Mutational analysis of a minibinder against a Burkholderia surface-adhesin E family protein

The starting design is an 89-residue helical minibinder that lies against a surface-adhesin E family protein from Burkholderia, mainly through its fourth helix. The target sequence may represent one domain of that protein. All structures and outcomes here are computed rather than measured, with changes in binding taken from how a structure prediction model rates each variant's interface.

Target sequence: MKNWVANTIAICVIALTQPALAADWRELTAVRADGVMFQLDYNSISQARGYRKAWLLTSYDEPQPGNAATKFRPYQSLISQDFYDCANRQSTVGKVVFYEKAHAGGQTVGSVDISSPFKKLSEVVPSSTGEGVLETVCSLKRLGNHPAKATM

Starting binder sequence: MHELLSEKFSKLAKKIAEQNPKAEKEAKELISFASSLDLPTGEQAAELKKLGLEKIDKAVSPDVDEKDLQDTTATFAAMAHVFRMAQPQ

Co-folded model of the target and the binder:
């Protein structure tokens, strides 16, 4: 009697709250660093006045050390919400979330939000990894659901 | 600014060692990592250093909790990420 009604109600509530679009992580093959792979969530890219924002996934080939004294566990990936001023070629990092496994897998290990109330952007360093990401984000002509290439 | 940062790291290491003597190695590793952060100049680097100092102040305070300690390491790991993004490909 009791369990039947509770389960039905929970299911209906979940169905009515429609989730946001799933992430569309695409590898940035033109952006490479030793022991690290970068992916950009193409569904997260949005344009606001004067800037673009996007989620970047950074995955390491090897687990990165934590710190037992501060109870921060080892991690193998992180996602960061980055902000880009395409006209001035400036960027900054806001929220960072650390994950136990590569590709944002496993449990979260920790997070930090390094945004300020007025985001302070810095010029990207020429020929840096950050410049490569900025150029990818800022070259997009259409935002939102991008058609994936059939052949990769 | 490195003088103030060094003093705060020493306080953090002392606090950690007093609370958990077996974690002395990890406390030394955290200090070494944080002291090696020589980020390029810029507003983001300055904001990250300011945030790092605030986290250390909380971590050595009397009302510190486990989250505050974890946040300190998270902040320095995020600084390392910002530094990596500034490196050549």
């Amino acid at each position: 009697m009791k369990n039947w009604v509770a389960n039905t109600i929970a299911i209906c509530v979940i169905a009515l709250t429609q989730p946001a679009l799933a992430a569309d992580w695409r590898e940035l093959t033109a952006v490479r660093a030793d022991g690290v792979m970068f992916q950009l969530d193409y569904n997260s890219i949005s344009q606001a006045r004067g800037y673009r924002k996007a989620w970047l996934l950074t995955s390491y080939d090897e687990p990165q050390p934590g710190n037992a004294a501060t109870k921060f566990r080892p991690y193998q990936s992180l996602i960061s919400q980055d902000f880009y001023d395409c006209a001035n070629r400036q960027s900054t990092v806001g929220k960072v979330v650390f994950y136990e496994k590569a590709h944002a897998g496993g449990q979260t290990v920790g997070s930090v939000d390094i945004s300020s109330p007025f985001k302070k952007l810095s010029e990207v360093v020429p020929s840096s990894t950050g410049e490569g990401v900025l150029e990818t984000v800022c070259s997009l002509k259409r935002l939102g659901n991008h058609p994936a290439k059939a052949t990769m | 600014m490195h003088e103030l940062l060094s003093e705060k790291f020493s306080k953090l290491a002392k606090k950690i060692a007093e609370q958990n003597p077996k974690a002395e190695k990890e406390a030394k590793e955290l200090i070494s990592f944080a002291s090696s952060l020589d980020l390029p100049t810029g507003e983001q680097a300055a904001e990250l250093k300011k945030l790092g100092l605030e986290k250390i102040d909380k971590a050595v305070s009397p009302d510190v909790d486990e989250k505050d300690l974890q946040d300190t390491t998270a902040t320095f790991a995020a600084m390392a990420h910002v530094f990596r993004m500034a490196q050549p490909q």

Along helix 4, binder Thr73 hydrogen-bonds to target Thr70, while binder Ala74, Ala77, Ala78, His81 and Val82 cover a nonpolar surface that includes target Phe72, Leu78, Val93, Val96, Phe98 and Val112. Binder Met85 meets target Phe38 and Leu56, and the binder's C-terminal tail forms backbone hydrogen bonds with target Ser127 and Thr129. On one flank, helix 3 sets Leu48 and Leu51 against target Ile114. On the other, helix 2 reaches target Ala69 and Thr70. Every mutation below is in the binder, and each mutant is made from, and compared with, the best design so far.

1. Ala86Ser scores above the starting design and is carried forward. At this position, at the end of helix 4, both side chains only graze target Val125 and Ser128. Elsewhere, binder Gln44 loses its hydrogen bond to target Thr92, and binder Glu47 its salt bridge to target Lys120. A hydroxyl may suit this partly polar edge, but no new contact accounts for the gain.

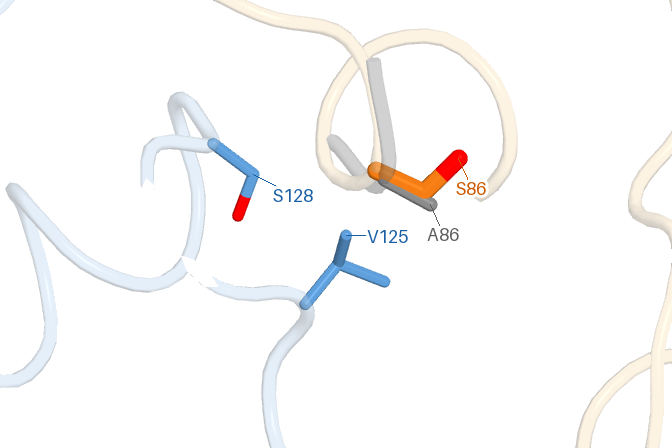
Ala86Ser near target Val125 and Ser128, with the old side chain in gray, the new one in orange and target residues in blue. Dashes in these pictures mark polar contacts in a single prediction; only those that persist from model to model count as bonds in the text.

2. Glu43Asp leaves predicted affinity essentially unchanged and is not kept. The glutamate, in helix 3, only brushes target Lys120, and the shorter aspartate is just as loosely associated with Lys120 and Ser122. Retaining the charge at such a peripheral site probably alters little.

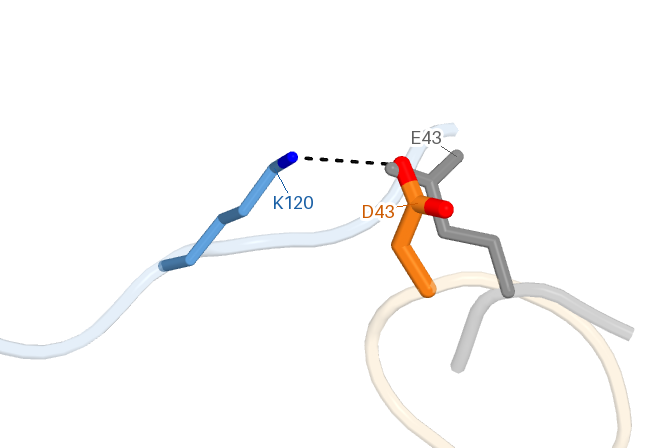
Glu43Asp beside target Lys120.

3. With Ala78Val, predicted affinity decreases. The alanine sits in the middle of helix 4 against target Val96 and Ile114, whereas valine meets Val96, Phe98 and Val112. Meanwhile, binder Glu29 and Phe33 in helix 2 lose their hold on target Gly66, Asn67 and Ala69. Although valine matches the nonpolar surroundings, its branched side chain may be too bulky to let the helix settle as before. Alanine stays.

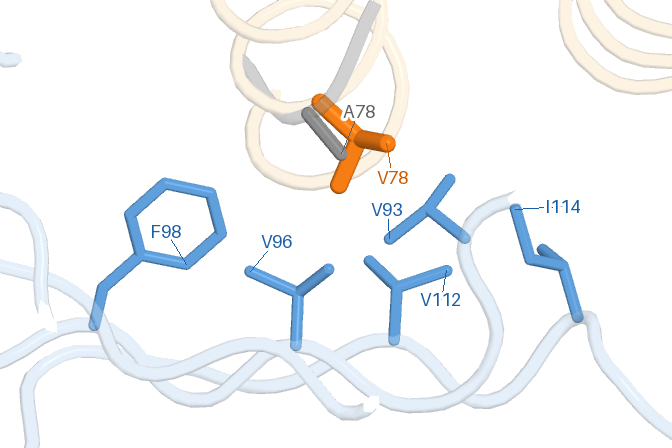
Ala78Val among target Val93, Val96, Phe98, Val112 and Ile114.

4. Leu30Arg is predicted to destabilize the complex and is dropped. Leucine, in helix 2, makes only glancing contact with target Asn67, and arginine does little more with Gly66 and Asn67. The binder shifts, again giving up the contacts of Glu29 and Phe33. A long, charged side chain may disturb the seating of this helix without finding a partner in return.

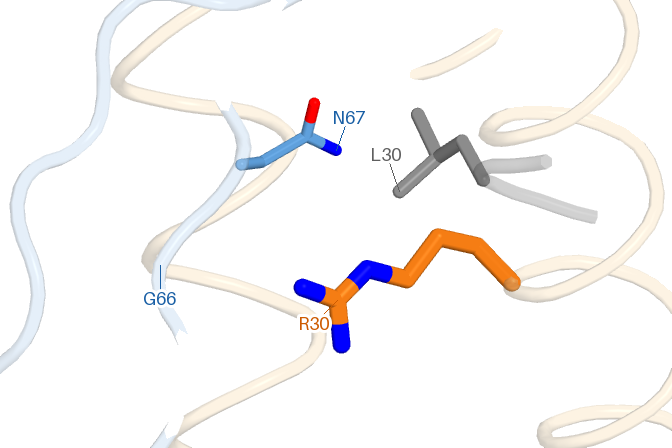
Leu30Arg near target Gly66 and Asn67, with the old binder superposed on the new pose.

5. The predicted effect of Leu69Met is neutral, so leucine is retained. Both side chains rest against target Thr70 from helix 4. They are nonpolar and similar in size, which probably makes them interchangeable here.

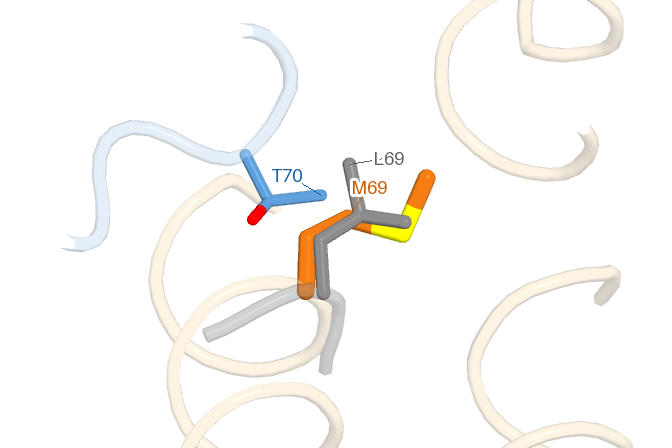
Leu69Met beside target Thr70.

6. Phe33Gln/Leu69Ser/Gln89Thr scores below the best design so far. Replacing the aromatic ring in helix 2 removes its contact with target Gly66 and Asn67, while binder Ser69 still reaches target Thr70. In the tail, Thr89 keeps the backbone hydrogen bond to target Ser127 and lies against Val31 and Thr129, but lacks the glutamine's bond to the Ser128 backbone. Either loss could matter, and the mutations cannot be judged separately. None is kept.

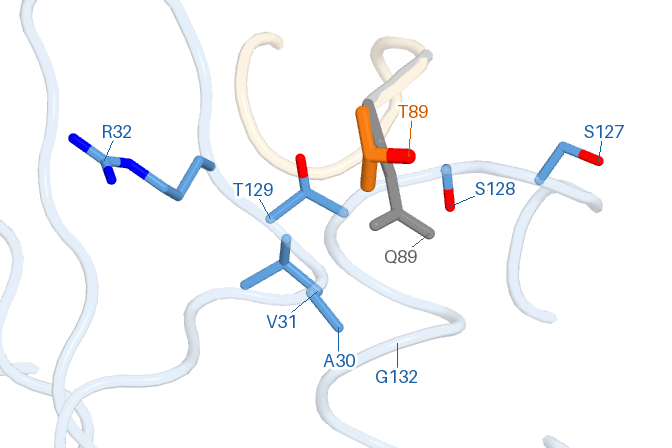
Gln89Thr among target Ala30, Val31, Arg32, Ser127, Ser128, Thr129 and Gly132.

7. Predicted affinity is lower for Glu26Arg/Thr73Ile/Gln87Glu, which is set aside. In helix 2, Arg26 gives up the glutamate's faint contact with target Ala69. In the tail, Glu87 preserves the backbone hydrogen bond to target Thr129. Binder Ile73 touches target Asn67, Thr70 and Phe72, but has no hydroxyl with which to hydrogen-bond to Thr70. That missing bond is a plausible cause, although this mutant does not isolate it.

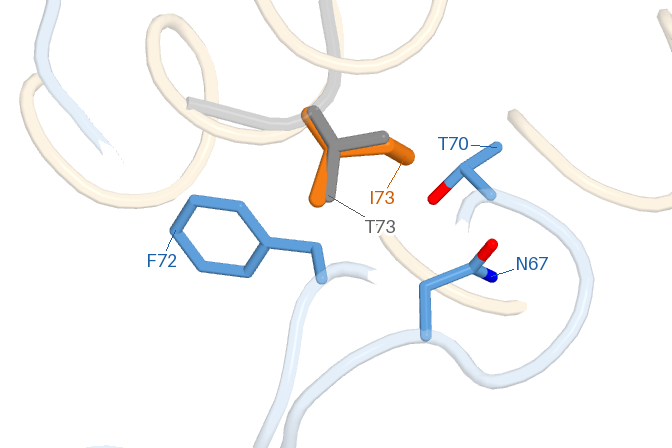
Thr73Ile beside target Asn67, Thr70 and Phe72.

8. Thr72Leu/Thr73Ser/Thr75Val is predicted to stabilize the complex and becomes the best design so far. All three mutations lie in helix 4. Position 72 has no persistent target contact before or after, and Ser73 maintains the hydrogen bond to target Thr70 and the contact with Phe72. Where Thr75 only skimmed target Val112 and Ile114, Val75 sits firmly against Val112, as might be expected when a methyl replaces a hydroxyl beside a nonpolar surface.

The flank also rearranges. Binder Glu29 and Phe33 release the target, and helix 1 takes over, with Ser10 forming a backbone hydrogen bond with target Asn67, and Lys14 and Ala17 meeting target Ala69. The credit cannot be assigned to any one mutation.

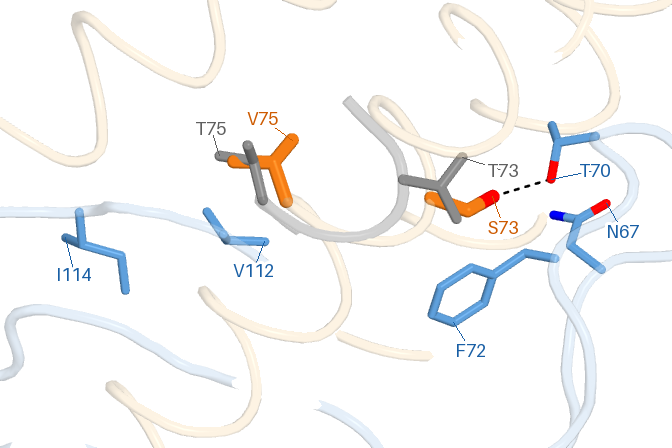
Thr73Ser and Thr75Val with target Asn67, Thr70, Phe72, Val112 and Ile114.

9. Glu43Leu/Met85Arg/Pro88Gln scores about level with the best design so far and is not adopted. Leu43 forfeits the glutamate's contacts with target Lys120 and Ser122, apart from a slight touch on the latter, and tail position 88 remains marginal. Arg85 trades methionine's contacts with target Phe38, Leu56 and Thr129 for a salt bridge to target Asp82, keeping the backbone bond to Gly130. The ion pair may offset the lost nonpolar packing, though the accompanying mutations leave this uncertain.

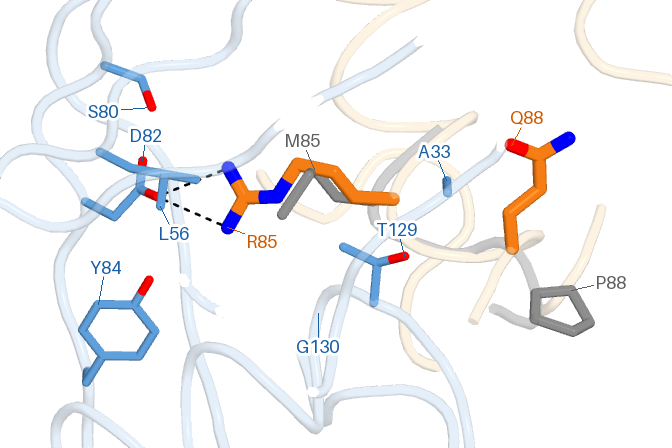
Met85Arg and Pro88Gln with target Ala33, Leu56, Ser80, Asp82, Tyr84, Thr129 and Gly130.

10. Ala23Ser has a negative predicted effect and is discarded. The alanine, in helix 2, makes no lasting target contact, whereas serine meets target Ala69 and binder Glu26 engages target Asn67 and Ala68. In exchange, binder Ser10, Lys14 and Ala17 lose their contacts. The target segment appears to pass from helix 1 to helix 2, and the trade seems unfavorable here.

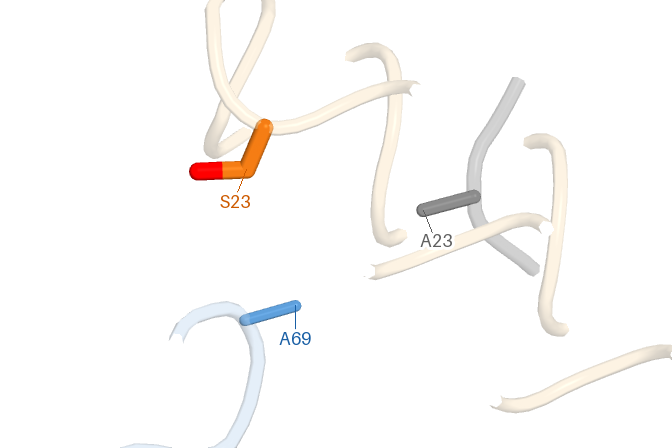
Ala23Ser beside target Ala69, with the old binder superposed on the new pose.

11. Predicted affinity decreases sharply with Ala13Arg/Gln44Phe/Glu47Lys, and all three are rejected. In helix 1, Arg13 loses alanine's light contact with target Asn67 and Thr70. In helix 3, Phe44 lies against target Val93 and Ile114, but the glutamine's hydrogen bonds with Val93 and Ser122 disappear. Lys47 meets target Ile114 and Ser116, and its reversed charge abolishes the salt bridge to target Lys119. The combined loss of polar pairing probably outweighs the added nonpolar contact, though individual shares are unknown.

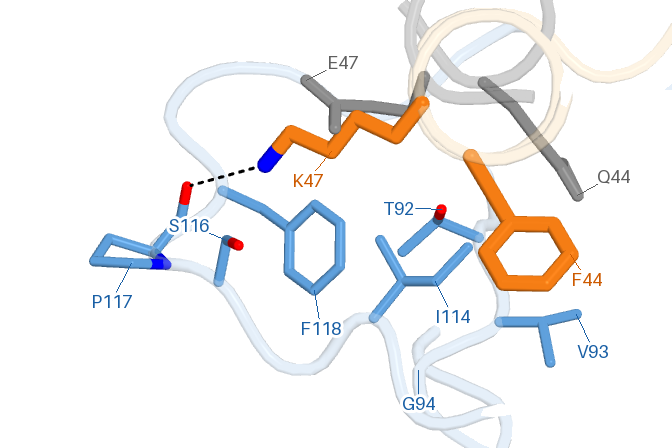
Gln44Phe and Glu47Lys with target Thr92, Val93, Gly94, Ile114, Ser116, Pro117 and Phe118.

12. Ser73Thr increases predicted affinity and is carried forward, restoring the original residue. Both side chains hydrogen-bond to target Thr70 and touch Phe72. The contacts reveal no clear gain, and binder Ala77 even loses touch with target Phe72 and Tyr75. Threonine's extra methyl may fill the site better or steady the hydroxyl. The result suggests that the improvement in mutant 8 came from Thr72Leu, Thr75Val or both.

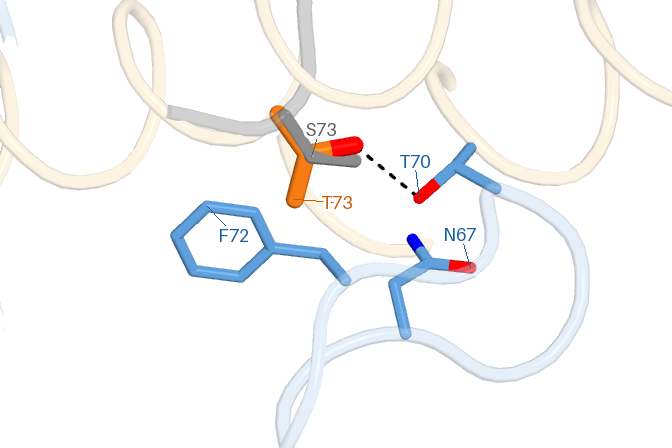
Ser73Thr beside target Asn67, Thr70 and Phe72.

13. Ala23Ser, now made with Thr73 in place, again scores below the best design so far. Serine once more gains a contact with target Ala69 that alanine lacks. Binder Ile16 and Glu26 also engage this target segment, but the contacts of binder Ser10, Lys14 and Ala17 vanish. The repetition supports the inference that serine promotes a less favorable seating, and alanine is retained.

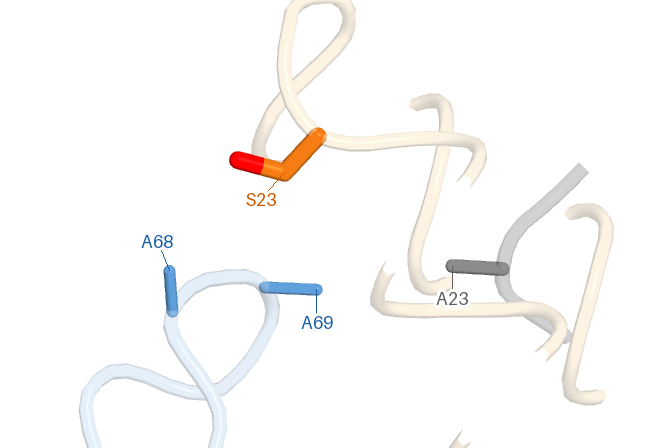
Ala23Ser near target Ala68 and Ala69, with the old binder superposed on the new pose.

14. For Glu24Lys, predicted affinity is lower, so the glutamate stays. Neither side chain at this helix 2 position holds a target contact, and direct interactions therefore offer no explanation. The charge reversal may act through the binder's own structure, since binder Ser10 and Lys14 lose their contacts and binder Glu47 loses a hydrogen bond to target Ser115.

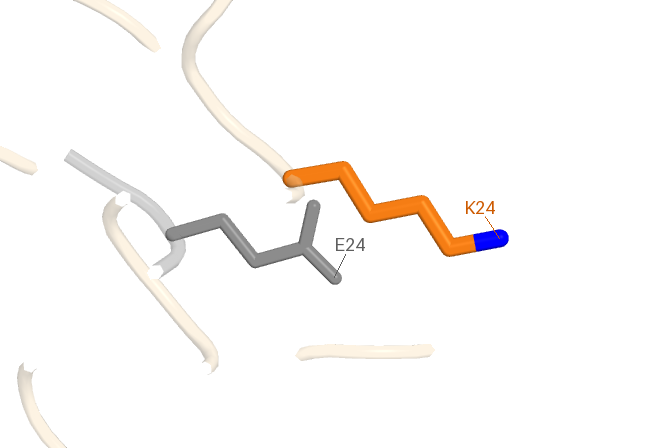
Glu24Lys, with no target residue close enough to be drawn.

15. Leu39Ile makes no appreciable difference to predicted affinity and is not taken up. The leucine, in the loop before helix 3, is at the very edge of contact with target Val125, and isoleucine falls out of reach. So slight an interaction probably contributes little.

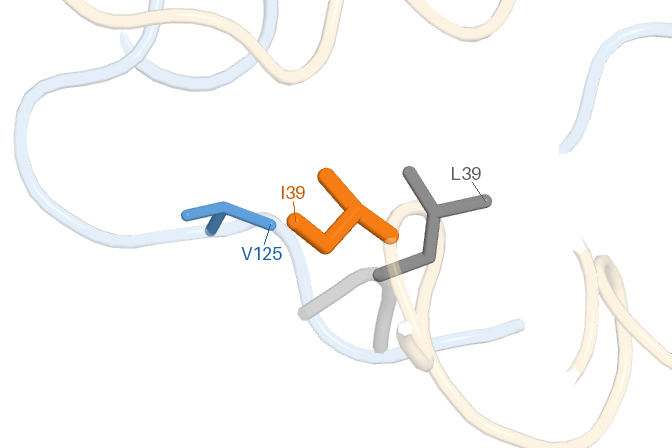
Leu39Ile near target Val125.

16. Thr73Ala is predicted to destabilize the complex, and threonine is kept. Alanine still touches target Phe72 but cannot hydrogen-bond to Thr70. Binder Ser10, Lys14 and Val75 also lose contacts, although Ala77 and Arg84 gain some. This single mutation gives the most direct evidence that the hydroxyl matters, in keeping with the result for the mutant containing Ile73.

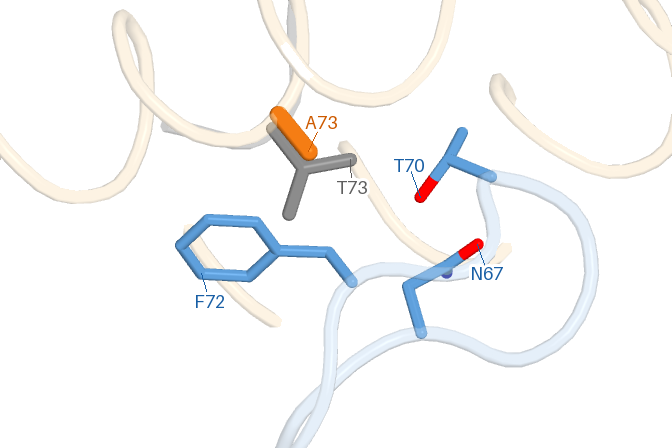
Thr73Ala beside target Asn67, Thr70 and Phe72.

17. Glu29Lys/Ser35Asp/Thr73Ser scores far below the best design so far and is abandoned. Positions 29 and 35, in helix 2, stay clear of the target before and after, and Ser73 preserves the bond to target Thr70 and the contact with Phe72. Elsewhere, binder Ser10 and Lys14 disengage, and binder Gln44 loses its bond to the target Val93 backbone. Mutant 12 implies that serine costs something, but the local contacts do not explain so large a fall.

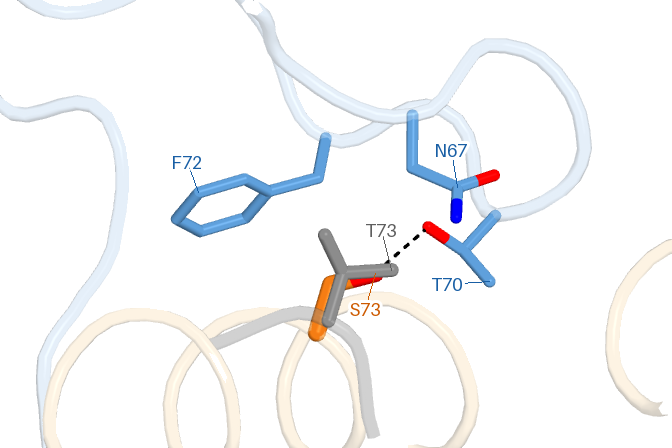
Thr73Ser beside target Asn67, Thr70 and Phe72.

18. The predicted effect of Glu29Lys/Gly52Ala/Lys55Phe is strongly negative, and it is not retained. None of these positions, in helices 2 and 3, contacts the target with either side chain. Binder Ser10 and Lys14 again disengage and binder Glu47 loses its bond to target Ser115, while binder Glu66 gains a salt bridge to target Lys71. The cause is presumably indirect. Glu29Lys is shared with the previous mutant and is therefore suspect, but it is never tested alone.

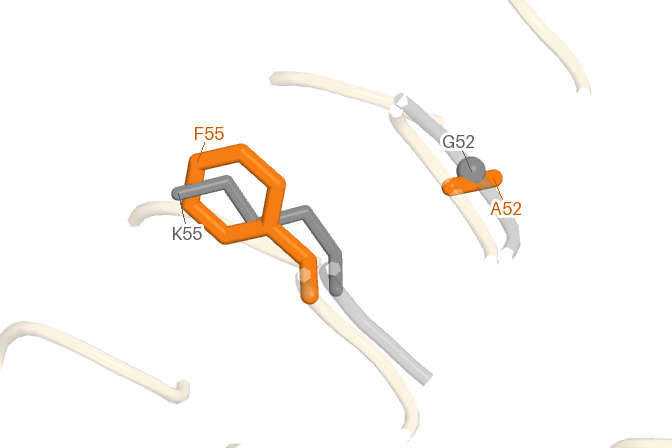
Lys55Phe and Gly52Ala, with no target residue close enough to be drawn.

The best design overall is mutant 12, which differs from the start by Thr72Leu/Thr75Val/Ala86Ser. Its predicted affinity is much higher than that of the starting design, and its interface is modelled with confidence.

Final binder sequence: MHELLSEKFSKLAKKIAEQNPKAEKEAKELISFASSLDLPTGEQAAELKKLGLEKIDKAVSPDVDEKDLQDLTAVFAAMAHVFRMSQPQ

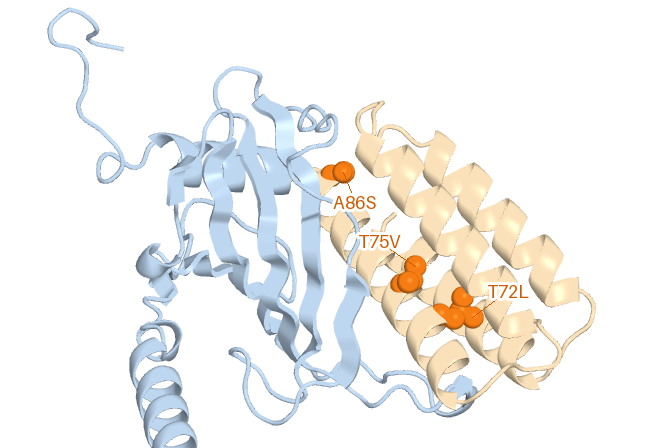
The whole final complex, with the target in pale blue, the binder in pale orange and side chains that differ from the start as orange spheres.

Against this target, the predictions favor a helix that lays compact nonpolar side chains across target Phe72, Val93, Val96, Phe98 and Val112, anchored by hydrogen bonds at both ends. Binder position 73 does best with threonine, whose hydroxyl pairs with target Thr70. Position 78 prefers alanine to valine, while Val75 and Leu72 are favored as a pair, with only the valine touching the target. Position 69 accepts leucine or methionine. At the far end, serine is preferred to alanine at 86, and binder Met85, Gln87 and Gln89 make backbone hydrogen bonds with the target stretch from Ser127 to Gly130. Methionine at 85 fits against target Phe38 and Leu56, although an arginine reaching target Asp82 may be an alternative.

On the flanks, the predictions favor keeping a hydrogen-bonding side chain at binder position 44 and an acidic one at 47, opposite target Lys119, with Leu48 and Leu51 covering target Ile114. They also favor a pose in which binder Ser10, Lys14 and Ala17 hold target Asn67 and Ala69. The changes to avoid are added bulk at 78, loss of the hydroxyl at 73, serine at 23, and new positive charges in helix 2, which lower predicted affinity at 24 and 30 and accompany decreases at 26 and 29. A new contact is no guarantee of a better prediction, and even a residue away from the interface can change how the modelled binder sits.